The target is a DUF3850 domain-containing protein from an unclassified Methylomonas, and the sequence may represent one domain of it.

Target sequence: MIHHLKTYPAFFEATARHEKLFEIRNNRDRGFQRGDTVILHECDQISGIATGREIMAKITYVLNFAQKSDYVVFGMSIIDPTFDL

Starting binder: DEKDKKNAKIFRMFFMQVKRIFLKLIEEAKRLRKKKRKGKGSKKEIEEQIERVQEQLEATKEQLEEFIDLIGDDDPEIKKQFEEAMKALKKFEQ

Co-folded model of the target and the binder:
């Protein structure tokens, strides 16, 4: 499954540098699972406008929390286009 | 149990990744304040950069708070690390 997510610039940059390889997201209507693809879209925090930069990643690990049953924390790895080919 | 211990270790690793981003943003904010005081470069451009860093600091702080909401009371180390991060922010804002 492919998920499209908005990401603030500081988090987007950290993910691009492999310094932040996880997300905390509401999972009510998404069904995030290990092996799913996520596309992170960098969006300006004030305007909400997409900057045009994107990161494609694969979910590698999913954690569920009982205190916030609608939320998950998932780990991810950035997809290398040459690896995918 | 063992699954809970493994999950806590992974969660601490994620928290530290966000804390590192947060502290880097504080250092960038300090650099920009110094640049503004010295009057080097365009004042308007420096003020816009400061605003962007402050917005990113707030977003990062909110994510650290979300970690605390999720497991902070159950993990004294994460609570300690969060308190250290907030102390650094408070010192910077003074």
């Amino acid at each position: 499954m492919i998920h499209h997510l908005k990401t603030y610039p500081a988090f987007f940059e950290a993910t691009a540098r492999h310094e932040k390889l996880f997300e905390i997201r509401n999972n009510r209507d998404r069904g995030f699972q290990r092996g799913d693809t996520v596309i992170l879209h960098e969006c300006d925090q004030i305007s909400g406008i997409a900057t045009g930069r994107e990161i494609m990643a694969k979910i590698t690990y999913v954690l569920n929390f009982a205190q916030k049953s609608d939320y998950v924390v998932f780990g991810m790895s950035i997809i290398d286009p040459t690896f995918d080919l | 149990d063992e699954k809970d211990k493994k999950n806590a270790k992974i969660f601490r690793m994620f928290f530290m990744q966000v804390k590192r981003i947060f502290l880097k943003l504080i250092e960038e904010a300090k650099r920009l304040r110094k640049k503004k005081r010295k009057g080097k470069g365009s004042k308007k451009e420096i003020e816009e950069q400061i605003e962007r860093v402050q917005e990113q600091l707030e977003a990062t702080k909110e994510q650290l708070e979300e970690f605390i909401d999720l497991i902070g009371d159950d993990d004294p180390e994460i609570k300690k690390q969060f308190e250290e991060a907030m102390k650094a922010l408070k010192k910077f804002e003074q």

Every structure and every verdict on binding here came from computation, not from experimental measurement.

## Variant 1: N7D

With N7D in its first helix, the binder was predicted to bind better than the starting design. The start had no reliable placement on the target, whereas Asp7 hydrogen-bonded to the target's Tyr61 and Asn64, including the Asn64 backbone, and rested against Tyr61 and Leu63. A carboxylate accepts hydrogen bonds more strongly than an amide, which may have helped fix the helix in place. This variant became the reference, the design against which further changes were judged.

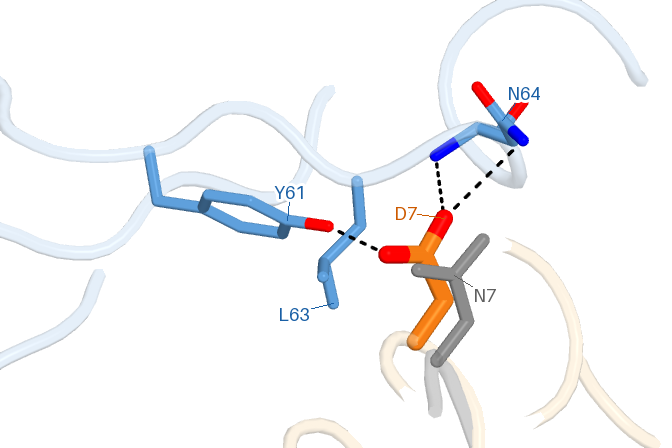
N7D beside the target's Tyr61, Leu63 and Asn64, with the old side chain gray, the new one orange and target residues blue. Here and below, any dashes link polar atoms that lie close in one sampled model; the text counts only contacts that most of the models share.

## Variant 2: K3Y

K3Y, near the start of the first helix, was computed to be unfavorable. Lys3 had hydrogen-bonded to the target's Tyr61, but Tyr3 found no lasting partner, and the binder's Leu70 also lost touch with the target's Tyr71. The long, flexible lysine probably reached a site that the stiffer ring could not. Lys3 stayed.

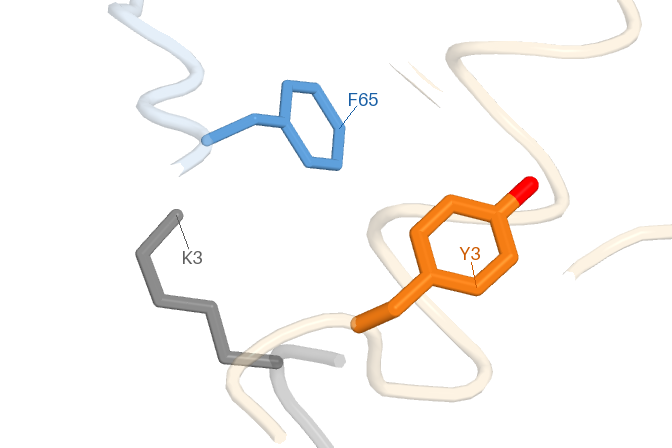
K3Y near the target's Phe65, with the old binder laid onto the new pose.

## Variant 3: L70E

L70E, in the second helix, left the prediction essentially level. Leu70 had lain against the target's Ile24 and Tyr71; Glu70 instead met Phe65 and Ala66 and hydrogen-bonded to the backbone of Ala66 and Gln67. Elsewhere some contacts formed, while the binder's Asp7 and Phe14 both left the target's Leu63. Gains and losses may have cancelled, and the change was dropped.

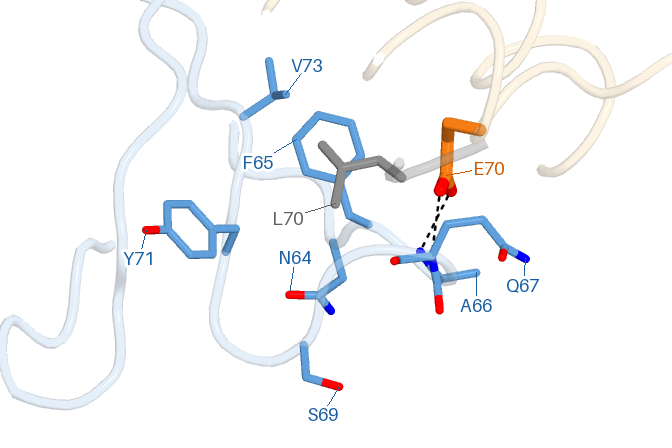
L70E among target residues including Phe65, Ala66, Gln67 and Tyr71.

## Variant 4: E66L

E66L, also in the second helix, came out ahead in the prediction. Both Glu66 and Leu66 touched the target's Ile24 and Tyr71, so the difference probably lay in chemistry. Covering a largely nonpolar patch with a carboxylate means stripping water from a charge, a cost that leucine avoids. The change joined the reference.

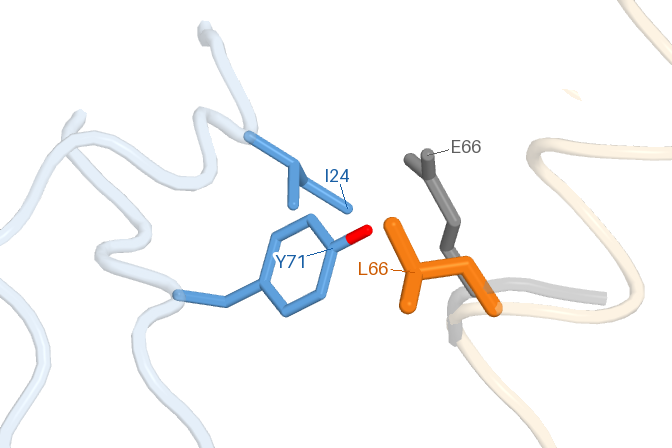
E66L against the target's Ile24 and Tyr71.

## Variant 5: F14I

The predicted effect of F14I, in the first helix, was strongly negative. Phe14 had nestled among the target's Phe22, Leu63, Val73 and Gly75; with Ile14, the binder could no longer be placed with confidence. Isoleucine is hydrophobic too, but its shorter, branched shape presumably could not fill the space a broad ring had occupied. Phe14 was retained.

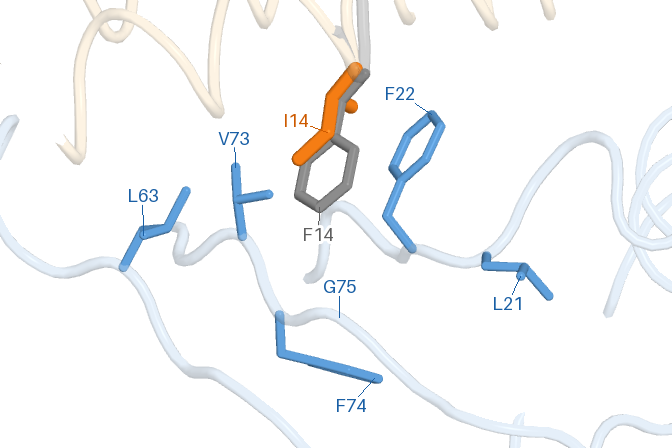
F14I with target residues including Phe22, Leu63, Val73 and Gly75.

## Variant 6: E55L

E55L, in the second helix, made the binder more likely to bind, by the model. A backbone hydrogen bond from this position to the target's Gln45 survived, and Leu55 added contact with the neighboring Ile46. The binder's Ala8 also reached the target's Phe65. Pairing leucine with a nonpolar loop residue plausibly explained the gain, and the change was carried forward.

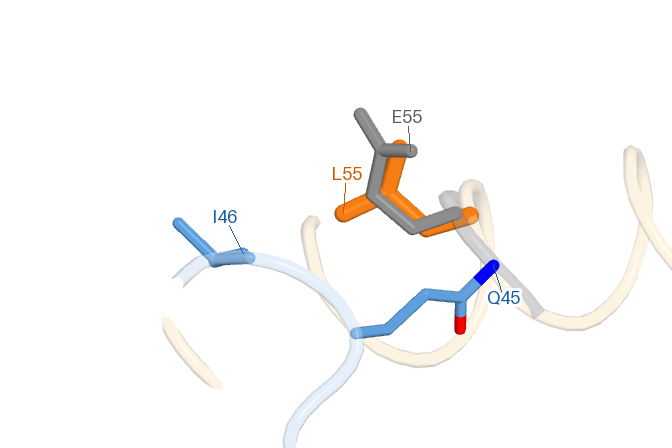
E55L next to the target's Gln45 and Ile46.

## Variant 7: I10V

Trimming a first-helix side chain with I10V was computed to be neutral. Val10 touched the target's Tyr61 and Leu63 just as Ile10 had, although the binder's Ala8 slipped away from the target's Phe65. The extra carbon of isoleucine seemed dispensable, but the reference kept Ile10.

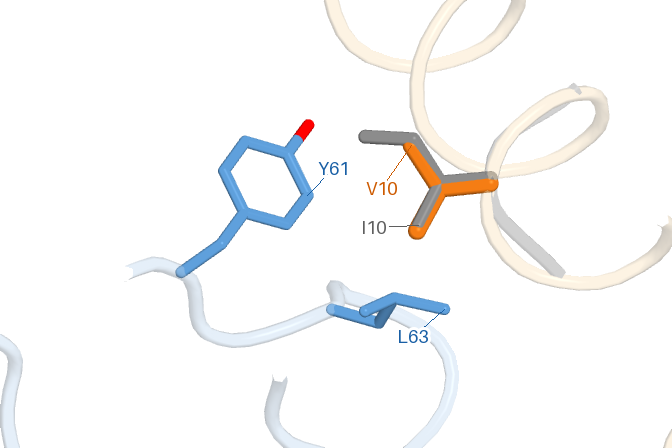
I10V beside the target's Tyr61 and Leu63.

## Variant 8: F11Q

F11Q, in the first helix, fell far behind in the prediction. Like the phenylalanine it replaced, Gln11 lay against the target's Leu63 and Phe65. The binder's Asp7 and Ala8 lost contact with Phe65, though its Leu70 gained it. A polar amide was probably a poor cover for this oily surface: touching the same residues does not make two side chains equivalent. The change was discarded.

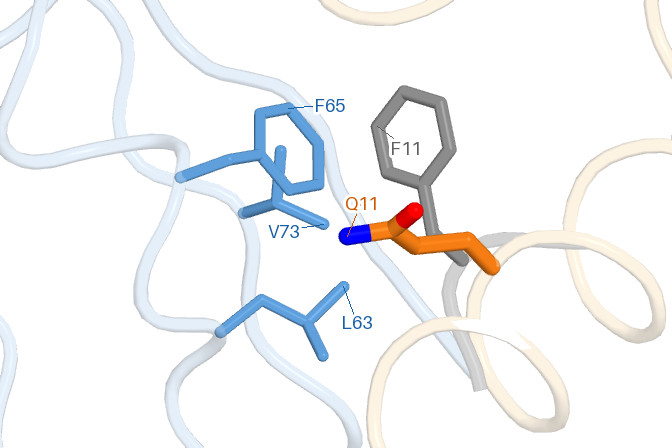
F11Q with the target's Leu63, Phe65 and Val73.

## Variant 9: I21V, L25Y, Q56D

The combination of I21V and L25Y in the first helix with Q56D in the second was predicted to bind better. Val21 kept isoleucine's contact with the target's Ala14 but gave up Lys20. Tyr25 still touched the target's Ala10 and added a hydrogen bond to its backbone, which leucine's side chain cannot make. Asp56 met Ala10 as glutamine had.

Elsewhere, the binder's Ala59 reached the target's Phe11, while a few contacts lapsed, including the bond from Leu55 to the target's Gln45. The tyrosine hydrogen bond was a plausible contributor, but no single change could be credited. All three entered the reference.

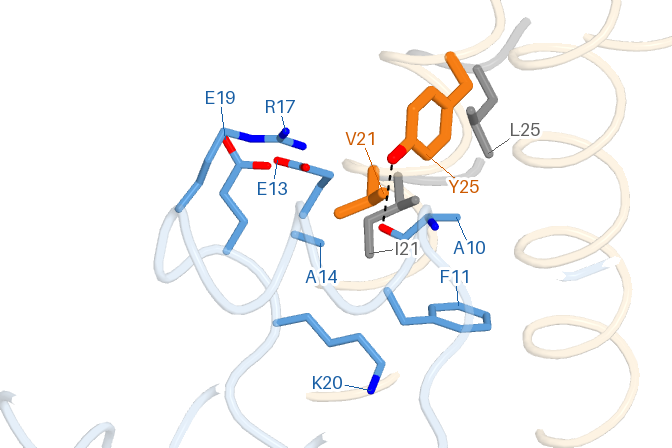
I21V and L25Y near target residues including Ala10, Ala14 and Lys20.

## Variant 10: D4E, Y25F, L66A

Together, D4E, Y25F and L66A were computed to be highly unfavorable. Asp4 had lacked a stable partner, and Glu4 only grazed the target's Phe65. Phe25 stayed on the target's Ala10 but had no hydroxyl to bond with its backbone, while Ala66 kept the target's Tyr71 and lost Ile24. Either loss could have mattered, and their shares could not be separated. None of the changes was kept.

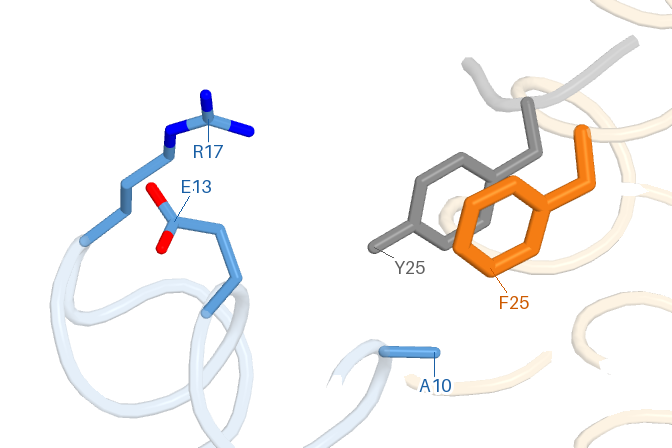
Y25F near the target's Ala10, Glu13 and Arg17.

## Variant 11: V18D, E28R, D56N

The prediction hardly moved with V18D, E28R and D56N. Asp18 preserved valine's contact with the target's Phe22 and formed a salt bridge with Lys20. Arg28 paired with the target's Glu13, where Glu28 had held nothing consistently, and Asn56 remained on the target's Ala10. Meanwhile, the binder's Tyr25 switched its hydrogen bond from the Ala10 backbone to Glu13. Despite the new charge pairs, there was no net gain, and the reference stood.

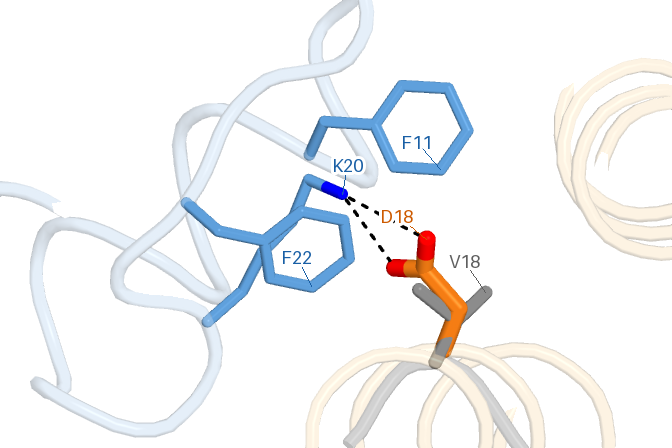
V18D with the target's Phe11, Lys20 and Phe22.

## Variant 12: F11Y

F11Y was predicted to bind about as well as the reference. The binder's Tyr11 covered the target's Leu63 and Phe65 as phenylalanine had. Set beside the glutamine result, this suggested that a polar group was tolerated here as long as the aromatic ring remained. Phenylalanine stayed in place.

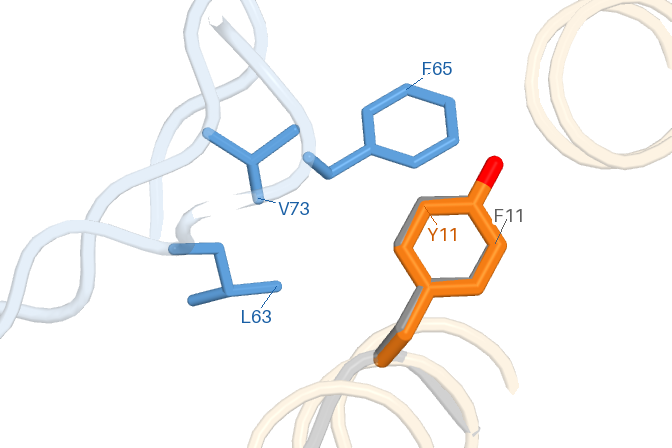
F11Y with the target's Leu63, Phe65 and Val73.

## Variant 13: V18D, Q63E, F82Y

Combining V18D, Q63E and F82Y had no clear predicted effect. Asp18 and Glu63 both formed salt bridges with the target's Lys20. Glu63 kept glutamine's contact with the target's Phe11 but lost Ile24, which the binder's Leu70 also left and its Phe67 picked up. Position 82, in the third helix, had no persistent target contact with either ring. Two acids sharing one lysine may have added little, and the set was not adopted.

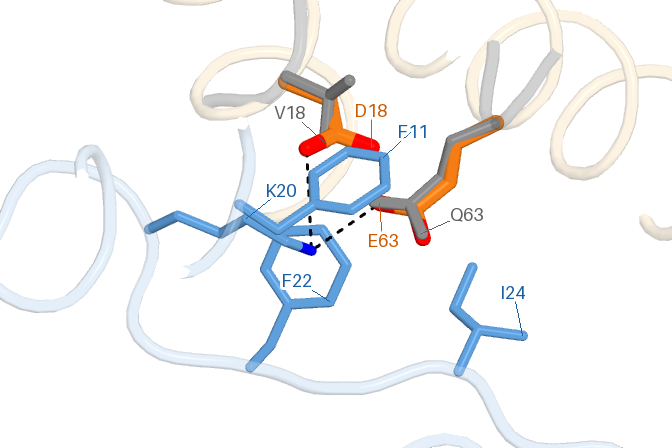
Q63E and V18D around the target's Phe11, Lys20, Phe22 and Ile24.

## Variant 14: L55K

With L55K, the binder was less likely to bind, by the model. Leu55 had touched the target's Gln45 and Ile46, whereas Lys55 met only Ile46, and the binder's Tyr25 lost its bond to the target's Ala10 backbone. Leucine had now outdone both an acid and a base, suggesting that this site preferred a nonpolar side chain. Leu55 remained.

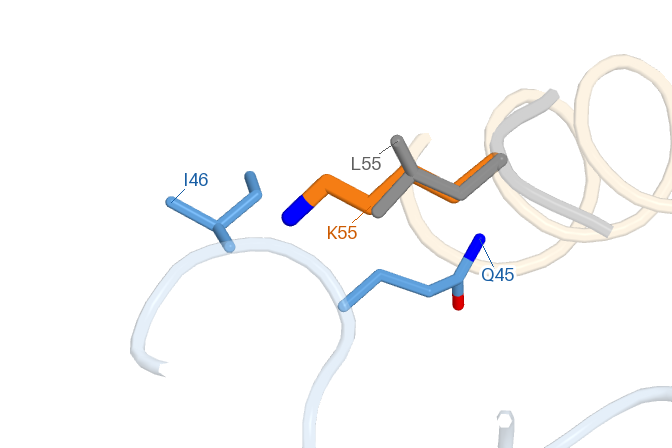
L55K next to the target's Gln45 and Ile46.

## Variant 15: V18D

On its own, V18D came out even in the prediction. Asp18 again touched the target's Phe22 and paired with Lys20, while a few contacts lapsed, including the bond from the binder's Tyr25 to the target's Ala10. The salt bridge may only have repaid those losses and the cost of placing a charge beside a ring. Val18 was kept.

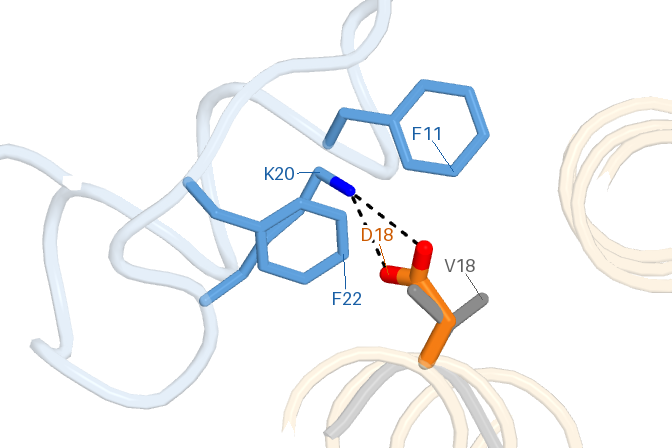
V18D alone, with the target's Phe11, Lys20 and Phe22.

## Variant 16: E28R

E28R alone, in the first helix, was computed to make no real difference. Arg28 formed a salt bridge with the target's Glu13, which Glu28 could not do, and other contacts held. Charge pairs at the edge of an interface compete with water, which may explain the lack of benefit. The reference was unchanged.

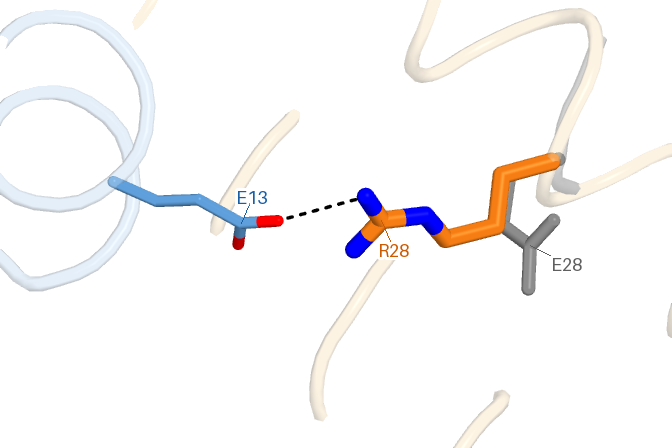
E28R opposite the target's Glu13.

## Variant 17: T60V

After T60V, in the second helix, predicted binding was much the same. Valine has nearly the shape of threonine, and both touched the target's Phe11, so the hydroxyl seemed unimportant. The binder's Tyr25 bond to the target's Ala10 and its Leu55 contact with the target's Gln45 disappeared without evident cost. Thr60 stayed.

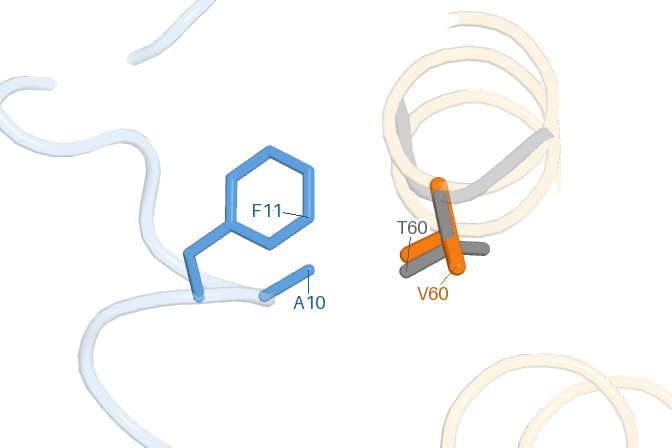
T60V near the target's Ala10 and Phe11.

## Variant 18: K3E, Y25E, F67V

A variant carrying K3E, Y25E and F67V was predicted to bind far worse, and it had no dependable position on the target. In the reference, Lys3 had hydrogen-bonded to the target's Tyr61 and Val62 backbone, Tyr25 had engaged Ala10, and Phe67 had leaned on Phe22. Reversing a charge and removing two rings probably disturbed several sites at once, so no one change could be blamed. All were rejected.

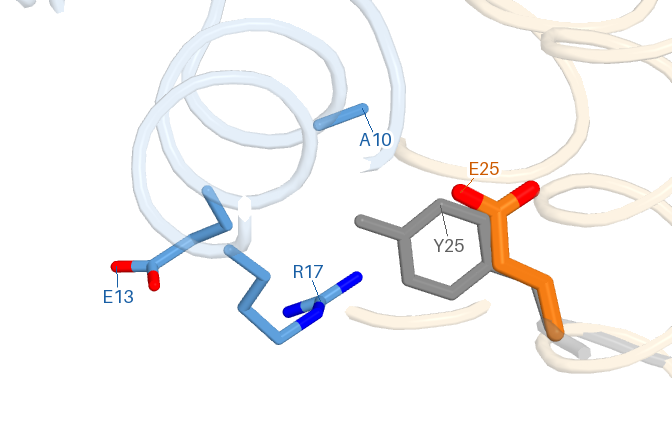
Y25E near the target's Ala10, Glu13 and Arg17, with the variant laid onto the earlier design's pose.

## What the predictions favor

The best design was variant 9, carrying N7D, I21V, L25Y, E55L, Q56D and E66L. It had a confidently modelled interface and was predicted to bind far better than the start.

Final binder: DEKDKKDAKIFRMFFMQVKRVFLKYIEEAKRLRKKKRKGKGSKKEIEEQIERVQLDLEATKEQLELFIDLIGDDDPEIKKQFEEAMKALKKFEQ

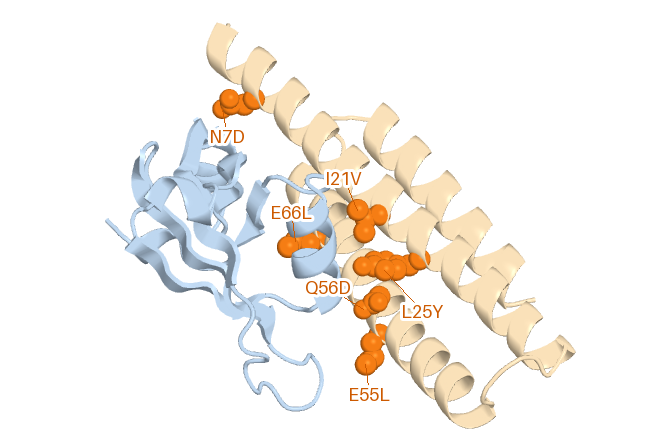
The final complex, with the target pale blue, the binder pale orange and side chains that differ from the start as orange spheres.

The predictions favored two helices laid across a largely nonpolar target surface. On the first, they favored phenylalanine at binder position 14, among the target's Phe22, Leu63 and Val73, and an aromatic ring at 11, over Leu63 and Phe65. Binder Lys3 and Asp7 supplied hydrogen bonds along the target's Tyr61 to Asn64. On the second helix, leucine suited position 66, against the target's Ile24 and Tyr71, and position 55, against Ile46.

Binder Tyr25 and Phe67 seemed prudent to keep, though neither was tested alone, and the tyrosine's bond to the target's Ala10 could lapse without a net penalty. Binder positions 10, 18, 28, 60 and 70 tolerated the substitutions tried.

The predictions argued against replacing the rings at 11 and 14 with smaller, nonaromatic side chains, putting tyrosine at 3, or placing charges at 55 or 66. Extra salt bridges to the target's Glu13 and Lys20 brought no computed gain.